# A nanobody against a Nocardia regulator's tryptophan helix

A tryptophan juts from a helix of our target, a putative transcriptional regulator from Nocardia, offering a broad, flat ring to the nanobody we begin with. Every structure and outcome here comes from computational prediction, not measurement, and real binding may differ.

Target: MDFVNQRVSENAATPFTTVMARVAAAEMAVLDLLARVPWLTVTQLAAEIELDQWVVRWAVIRLGTQRLIERRGGPDTDAWRITWRGKAFLKQIARDLEPRGRT

Starting nanobody: QVQLQESGGGLVQPGGSLRLSCAASGSISDEDFVGWYRQAPGKQREPVAISFSPDYTAYAEPVKGRFTISRDNAQNKVYLQMNSLKPEDTAVYYCWLYVWDTMEGSWGQGTQVTVSS

This is the structural model for those sequences.
Amino acid sequence: MDFVNQRVSENAATPFTTVMARVAAAEMAVLDLLARVPWLTVTQLAAEIELDQWVVRWAVIRLGTQRLIERRGGPDTDAWRITWRGKAFLKQIARDLEPRGRT
Amino acid sequence: QVQLQESGGGLVQPGGSLRLSCAASGSISDEDFVGWYRQAPGKQREPVAISFSPDYTAYAEPVKGRFTISRDNAQNKVYLQMNSLKPEDTAVYYCWLYVWDTMEGSWGQGTQVTVSS
């Protein structure tokens, strides 16, 4: 909790909508990364995506609740991988985002 | 599972202040999320203030600038300082804790805050 601590302390009154938008973006970034590289920790995910660890923790909680990602077994494990359900979810999103009358 | 107990609610006049306290039966660490939600009659429970880390906090727009969440991890307590209270702040206020290590969320039993002349 280093230089990020100081920035956040100076801007204490952040709206929830801003927080939820950051988390939603983080969820997609985490899924995309784990689709390529399995078994990453929150620290590794946060460093690669360049987001604060708390944002990634929230994203991982939400993705895990949806069973789109899963933890390695054991109570001290913090490493995550994408599930088959998560891969299917990414395929569905790619289909929904394909250009179709949009162009 | 961690137990949470709120205190500090009551009846207060508009413009008044209250400080809610929440005592946790287990340890609170920097990775945990702590927060306050509220539920007015006939409405859904909604977030009021959440501390995502010791340095990052979010507030609902209606309370921004009037309410302040704080945490005391050493004493396993969470606080909500409520200033400039308005009748629309009338609700049951619930303490919330999400323990990262166990991936478990906990709710307190709630404390009533009533803002009325």

Numbering runs sequentially along each chain, without an antibody scheme. That tryptophan is the target's W58, flanked by W54, R57 and I61. Each round mutates the best nanobody so far, the template, and is compared with it.

## The CDR2 turn

Round 1, D55G, is a predicted loss for binding. The binder's D55 rests against target V8, and with glycine the model finds no reliable placement for the nanobody. Losing that contact or loosening the turn could be responsible.

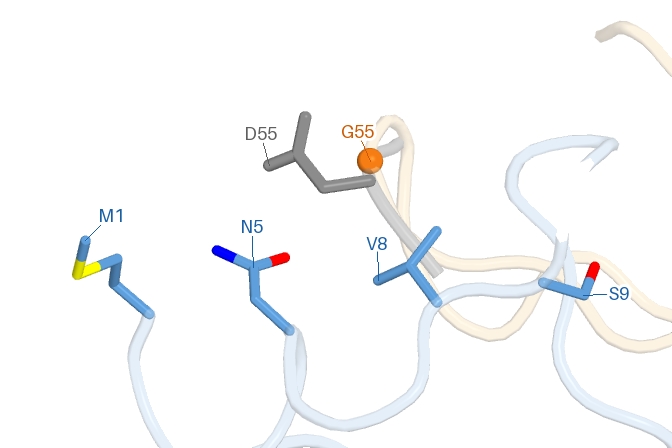
D55G near target V8, with the old side chain in gray, the new in orange and target residues in blue. In every panel, a dashed line is a polar contact in that particular model; some don't hold up in repeat predictions, and the text doesn't count them.

In round 2, P54M/D55N appears to compromise binding severely, and the modelled docking is again uncertain. The binder's P54 has no steady target contact, but proline may stiffen the turn. Its role cannot be separated from that of D55.

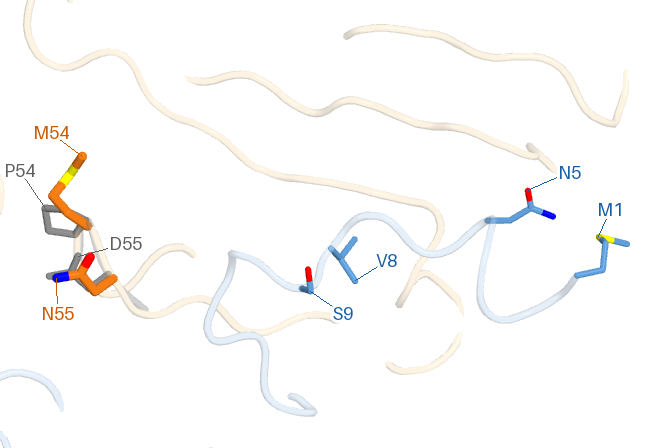
P54M/D55N near target N5, V8 and S9.

## The patch around target V19 and W54

Round 3 sets F52V against the template, and the prediction is roughly a tie. The binder's F52 touches target V19, W54 and W58. Valine gives up V19, while binder I50 picks up W58, perhaps compensating; binder A60 and W96 also lose their contacts. The template stays.

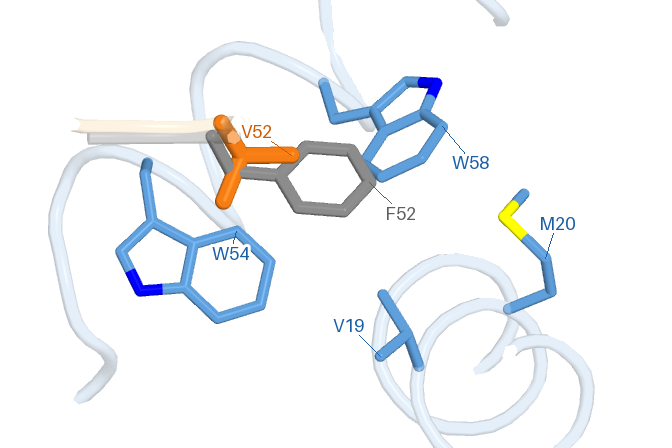
F52V beside target V19, M20, W54 and W58.

Round 4, Y56F/T57N, is a large predicted gain and becomes the template. Phenylalanine keeps the tyrosine's packing on target T14, V19 and W54 but drops its hydrogen bond to R22, while binder position 57 only grazes the target before and after. Binder F52 now reaches target M20, and binder Y59 adds a backbone hydrogen bond with target F16. The loop may sit more snugly, though neither mutation can be credited alone.

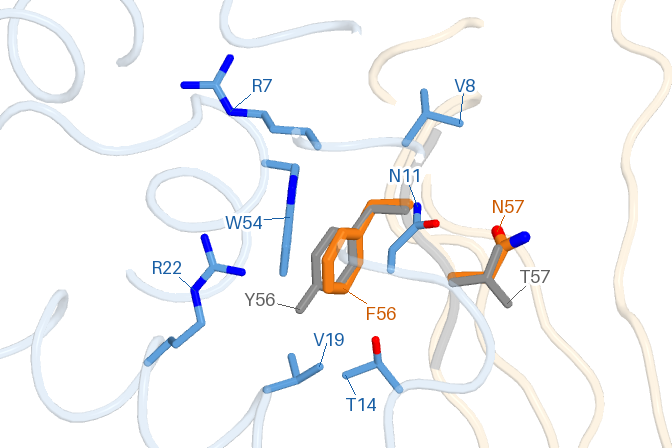
Y56F/T57N near target T14, V19, R22 and W54.

In round 5, F56W appears to weaken binding sharply, leaving no dependable model of the complex. The space among target T14, V19 and W54 accepts a six-membered ring, and the larger indole probably crowds it.

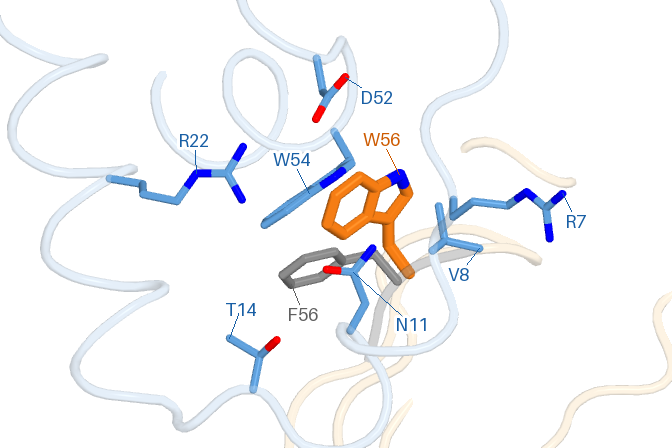
F56W near target T14, R22 and W54.

## Along the helix bearing W54 and R57

Round 6 pits E31L against the template, which wins the prediction by a wide margin. Leucine keeps the packing and backbone hydrogen bond to target R57, though binder F52 loses target M20. Glutamate's negative charge plausibly complements the arginine in a way leucine cannot.

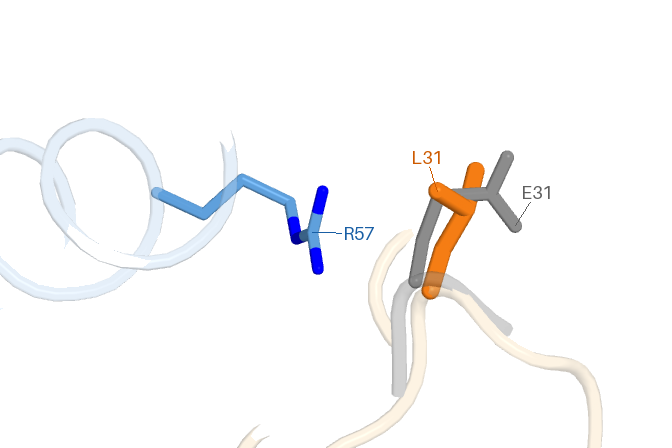
E31L beside target R57.

Round 7, F56W/Y98L, is a heavy predicted loss, with no trustworthy docking. Besides enlarging the ring at 56, it replaces the binder tyrosine lying on target I61. F56W already fares badly alone, so we learn little about Y98L.

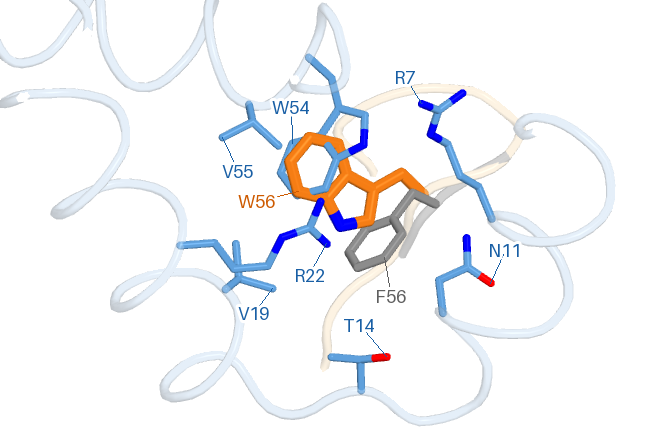
F56W near target T14, V19 and W54, with the variant laid onto the earlier design's pose.

In round 8, F52L appears to reduce binding. Leucine still meets target V19, W54 and W58 but misses M20, and binder W96 comes off target W58. Since valine roughly tied before round 4, the ring may matter more now that it reaches M20.

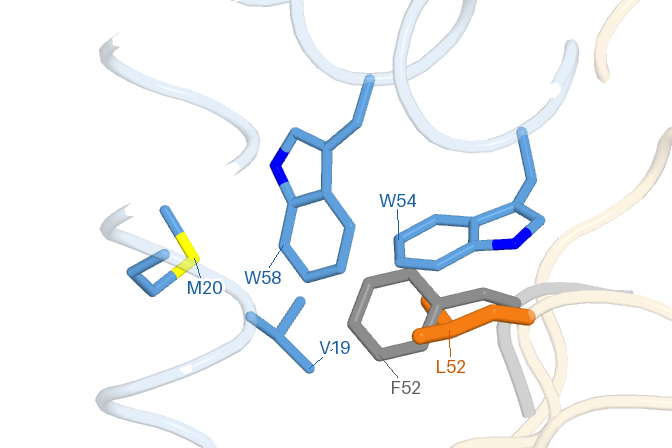
F52L among target V19, M20, W54 and W58.

Round 9 compares S53L/D55G with the template, and the prediction strongly favors the template; the variant cannot be placed with confidence. Binder S53 sits against target W54, where leucine may be too bulky. D55 no longer has a steady contact, but glycine there was already unfavorable in round 1.

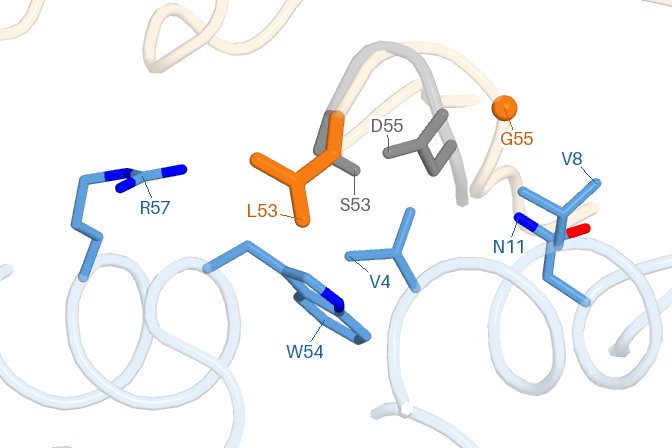
S53L/D55G near target V8, W54 and R57, with the variant laid onto the earlier design's pose.

## The surfaces around target I61 and W58

Round 10, W100F, is a large predicted loss. Like the tryptophan, phenylalanine contacts target V42, R57, V60 and I61, and it even adds a backbone hydrogen bond to R71, while binder F52 loses target M20. The contacts hardly explain so large a drop; the smaller ring may cover this mostly hydrophobic patch less fully.

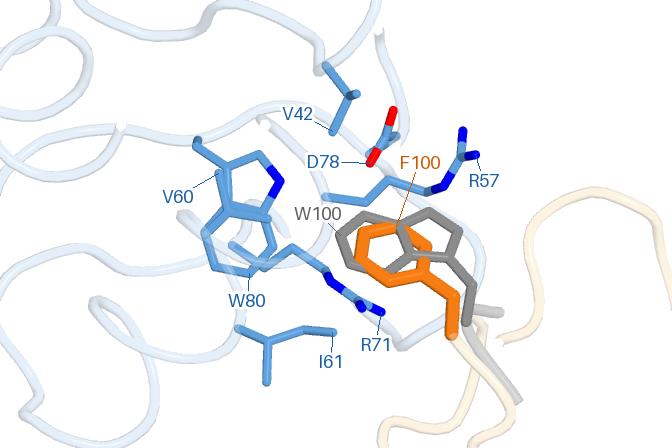
W100F among target V42, R57, V60, I61 and R71.

In round 11, I50V/F52M appears to impair binding. The shorter valine keeps target F16 but loses W58. Methionine keeps target V19, W54 and W58, trading M20 for F16. Both remain hydrophobic, so shape is the likelier issue.

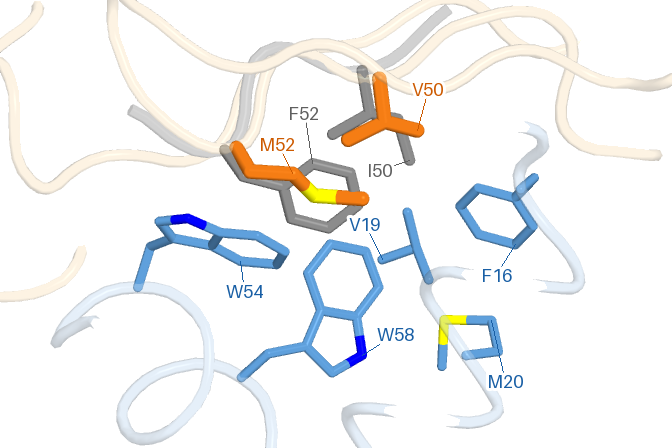
I50V/F52M beside target F16, V19, M20 and W58.

Round 12 weighs F33D/N57Q against the template, which is predicted to be far ahead, and the variant's placement is unresolved. Binder F33 lies across target R57, W58 and I61, whereas binder N57 merely brushes target T14. A charge on that greasy surface is the likelier culprit, though the pairing prevents certainty.

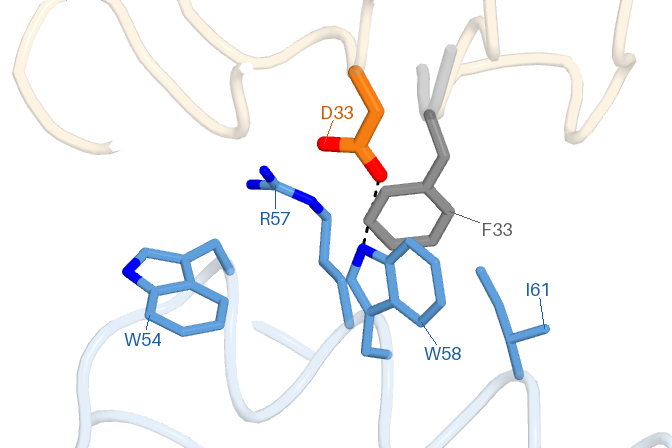
F33D near target W54, R57, W58 and I61.

## CDR3 and CDR1

Round 13, G105D, is a predicted gain and joins the template. Neither glycine nor aspartate makes steady contact with the target, so the contacts offer no explanation. Aspartate might restrain CDR3 or improve the overall charge balance.

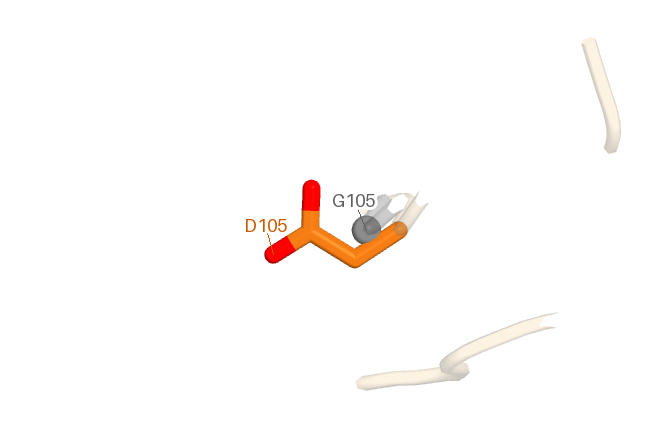
G105D, with no target residue close enough to draw.

In round 14, E31Q/W100Y appears to damage binding badly. Glutamine keeps the contacts with target R57 but lacks the charge. Tyrosine gains hydrogen bonds to target D78 and W80 and a backbone one to R71, yet leaves V42. The extra polar contacts apparently do not repay what the pair gives up.

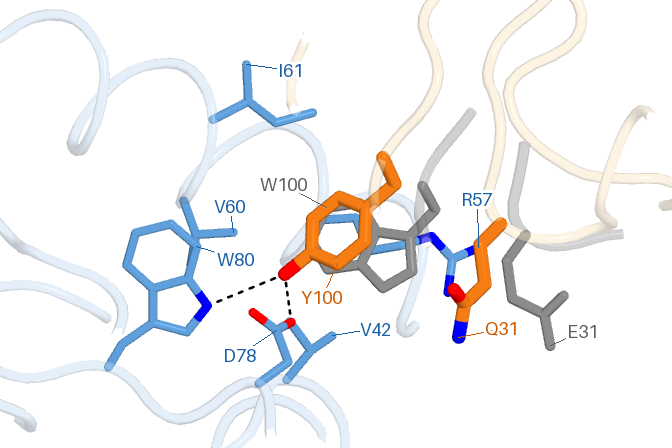
E31Q/W100Y near target V42, R57, D78 and W80.

Round 15 measures F33I against the template, with a large predicted advantage to the template. Isoleucine retains target W58 but loses R57 and I61, and binder E31 loses its backbone hydrogen bond to R57. Hydrophobicity alone seems insufficient without the ring's reach.

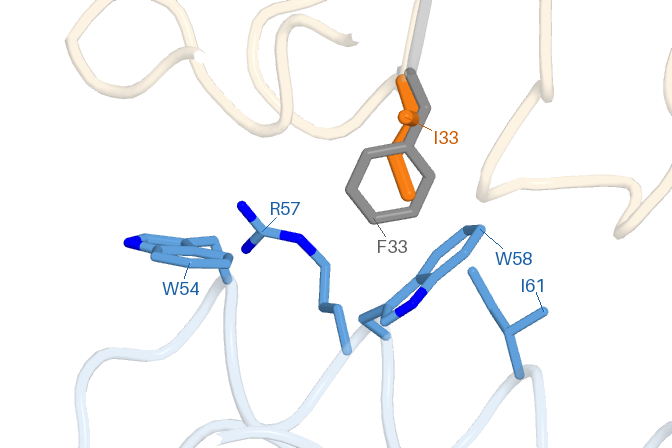
F33I beside target R57, W58 and I61.

## Back at the V19 patch

Round 16, F52V/F56L, is a steep predicted loss. Valine loses target V19 and M20, and leucine loses T14 and V19, keeping only W54. Binder A58 moves onto V19, but binder E31, S53 and A60 all shed contacts. Removing both rings probably leaves this patch underfilled.

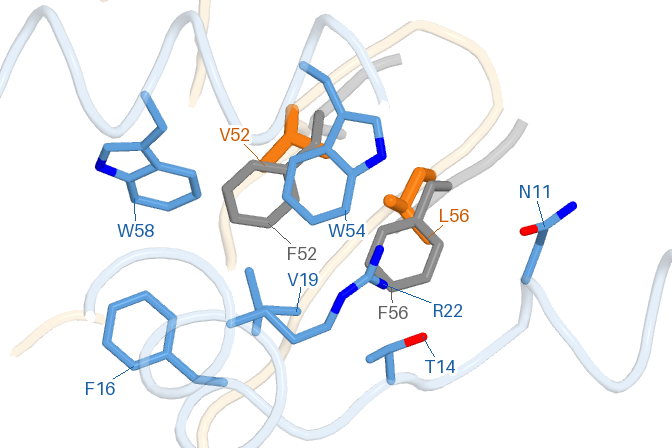
F52V/F56L near target T14, V19, W54 and W58.

In round 17, F52R appears to compromise binding greatly, and no convincing complex emerges. Arginine would bring a positive charge among the nonpolar target side chains V19, M20, W54 and W58, probably at a high cost in lost hydration.

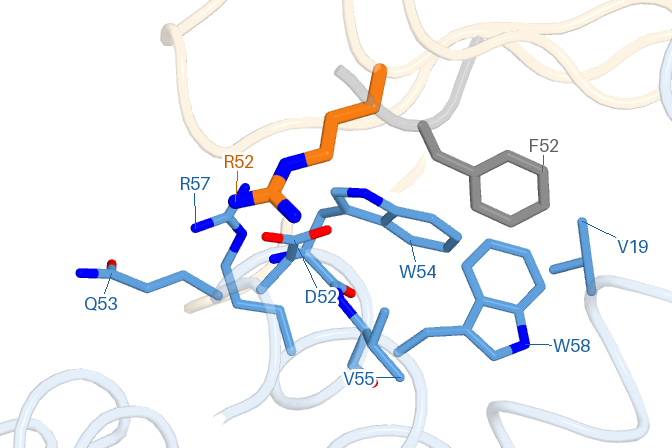
F52R near target V19, W54 and W58, with the variant laid onto the earlier design's pose.

## What this target wants

The best design carries Y56F/T57N/G105D. It is predicted to bind far better than the start, with a confidently modelled interface.

Final nanobody: QVQLQESGGGLVQPGGSLRLSCAASGSISDEDFVGWYRQAPGKQREPVAISFSPDFNAYAEPVKGRFTISRDNAQNKVYLQMNSLKPEDTAVYYCWLYVWDTMEDSWGQGTQVTVSS

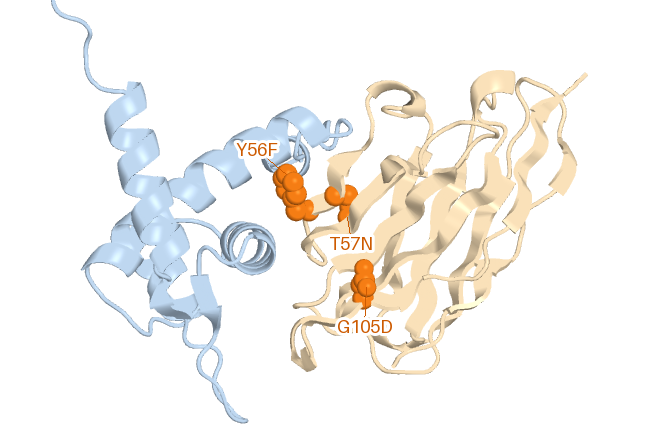
The final complex, with the target in pale blue, the binder in pale orange and side chains that differ from the start as orange spheres.

The predictions favor aromatic rings matched to each patch: binder F33 across target R57, W58 and I61; F52 among V19, M20, W54 and W58; F56 against T14, V19 and W54; and W100 over V42, R57, V60 and I61. Binder I50 bridges target F16 and W58, and the backbone of binder Y59 pairs with target T14 and F16.

Around that core, they favor an acidic binder residue 31 beside target R57, an unchanged S53, P54 and D55 turn, N57 together with F56, and aspartate at 105. They disfavor charges in the hydrophobic core, tryptophan at 56, glycine at 55, and smaller side chains at 33, 100 or, once F56 and N57 are in place, 52. In these models, a close nonpolar fit seems to count for more than added side-chain hydrogen bonds.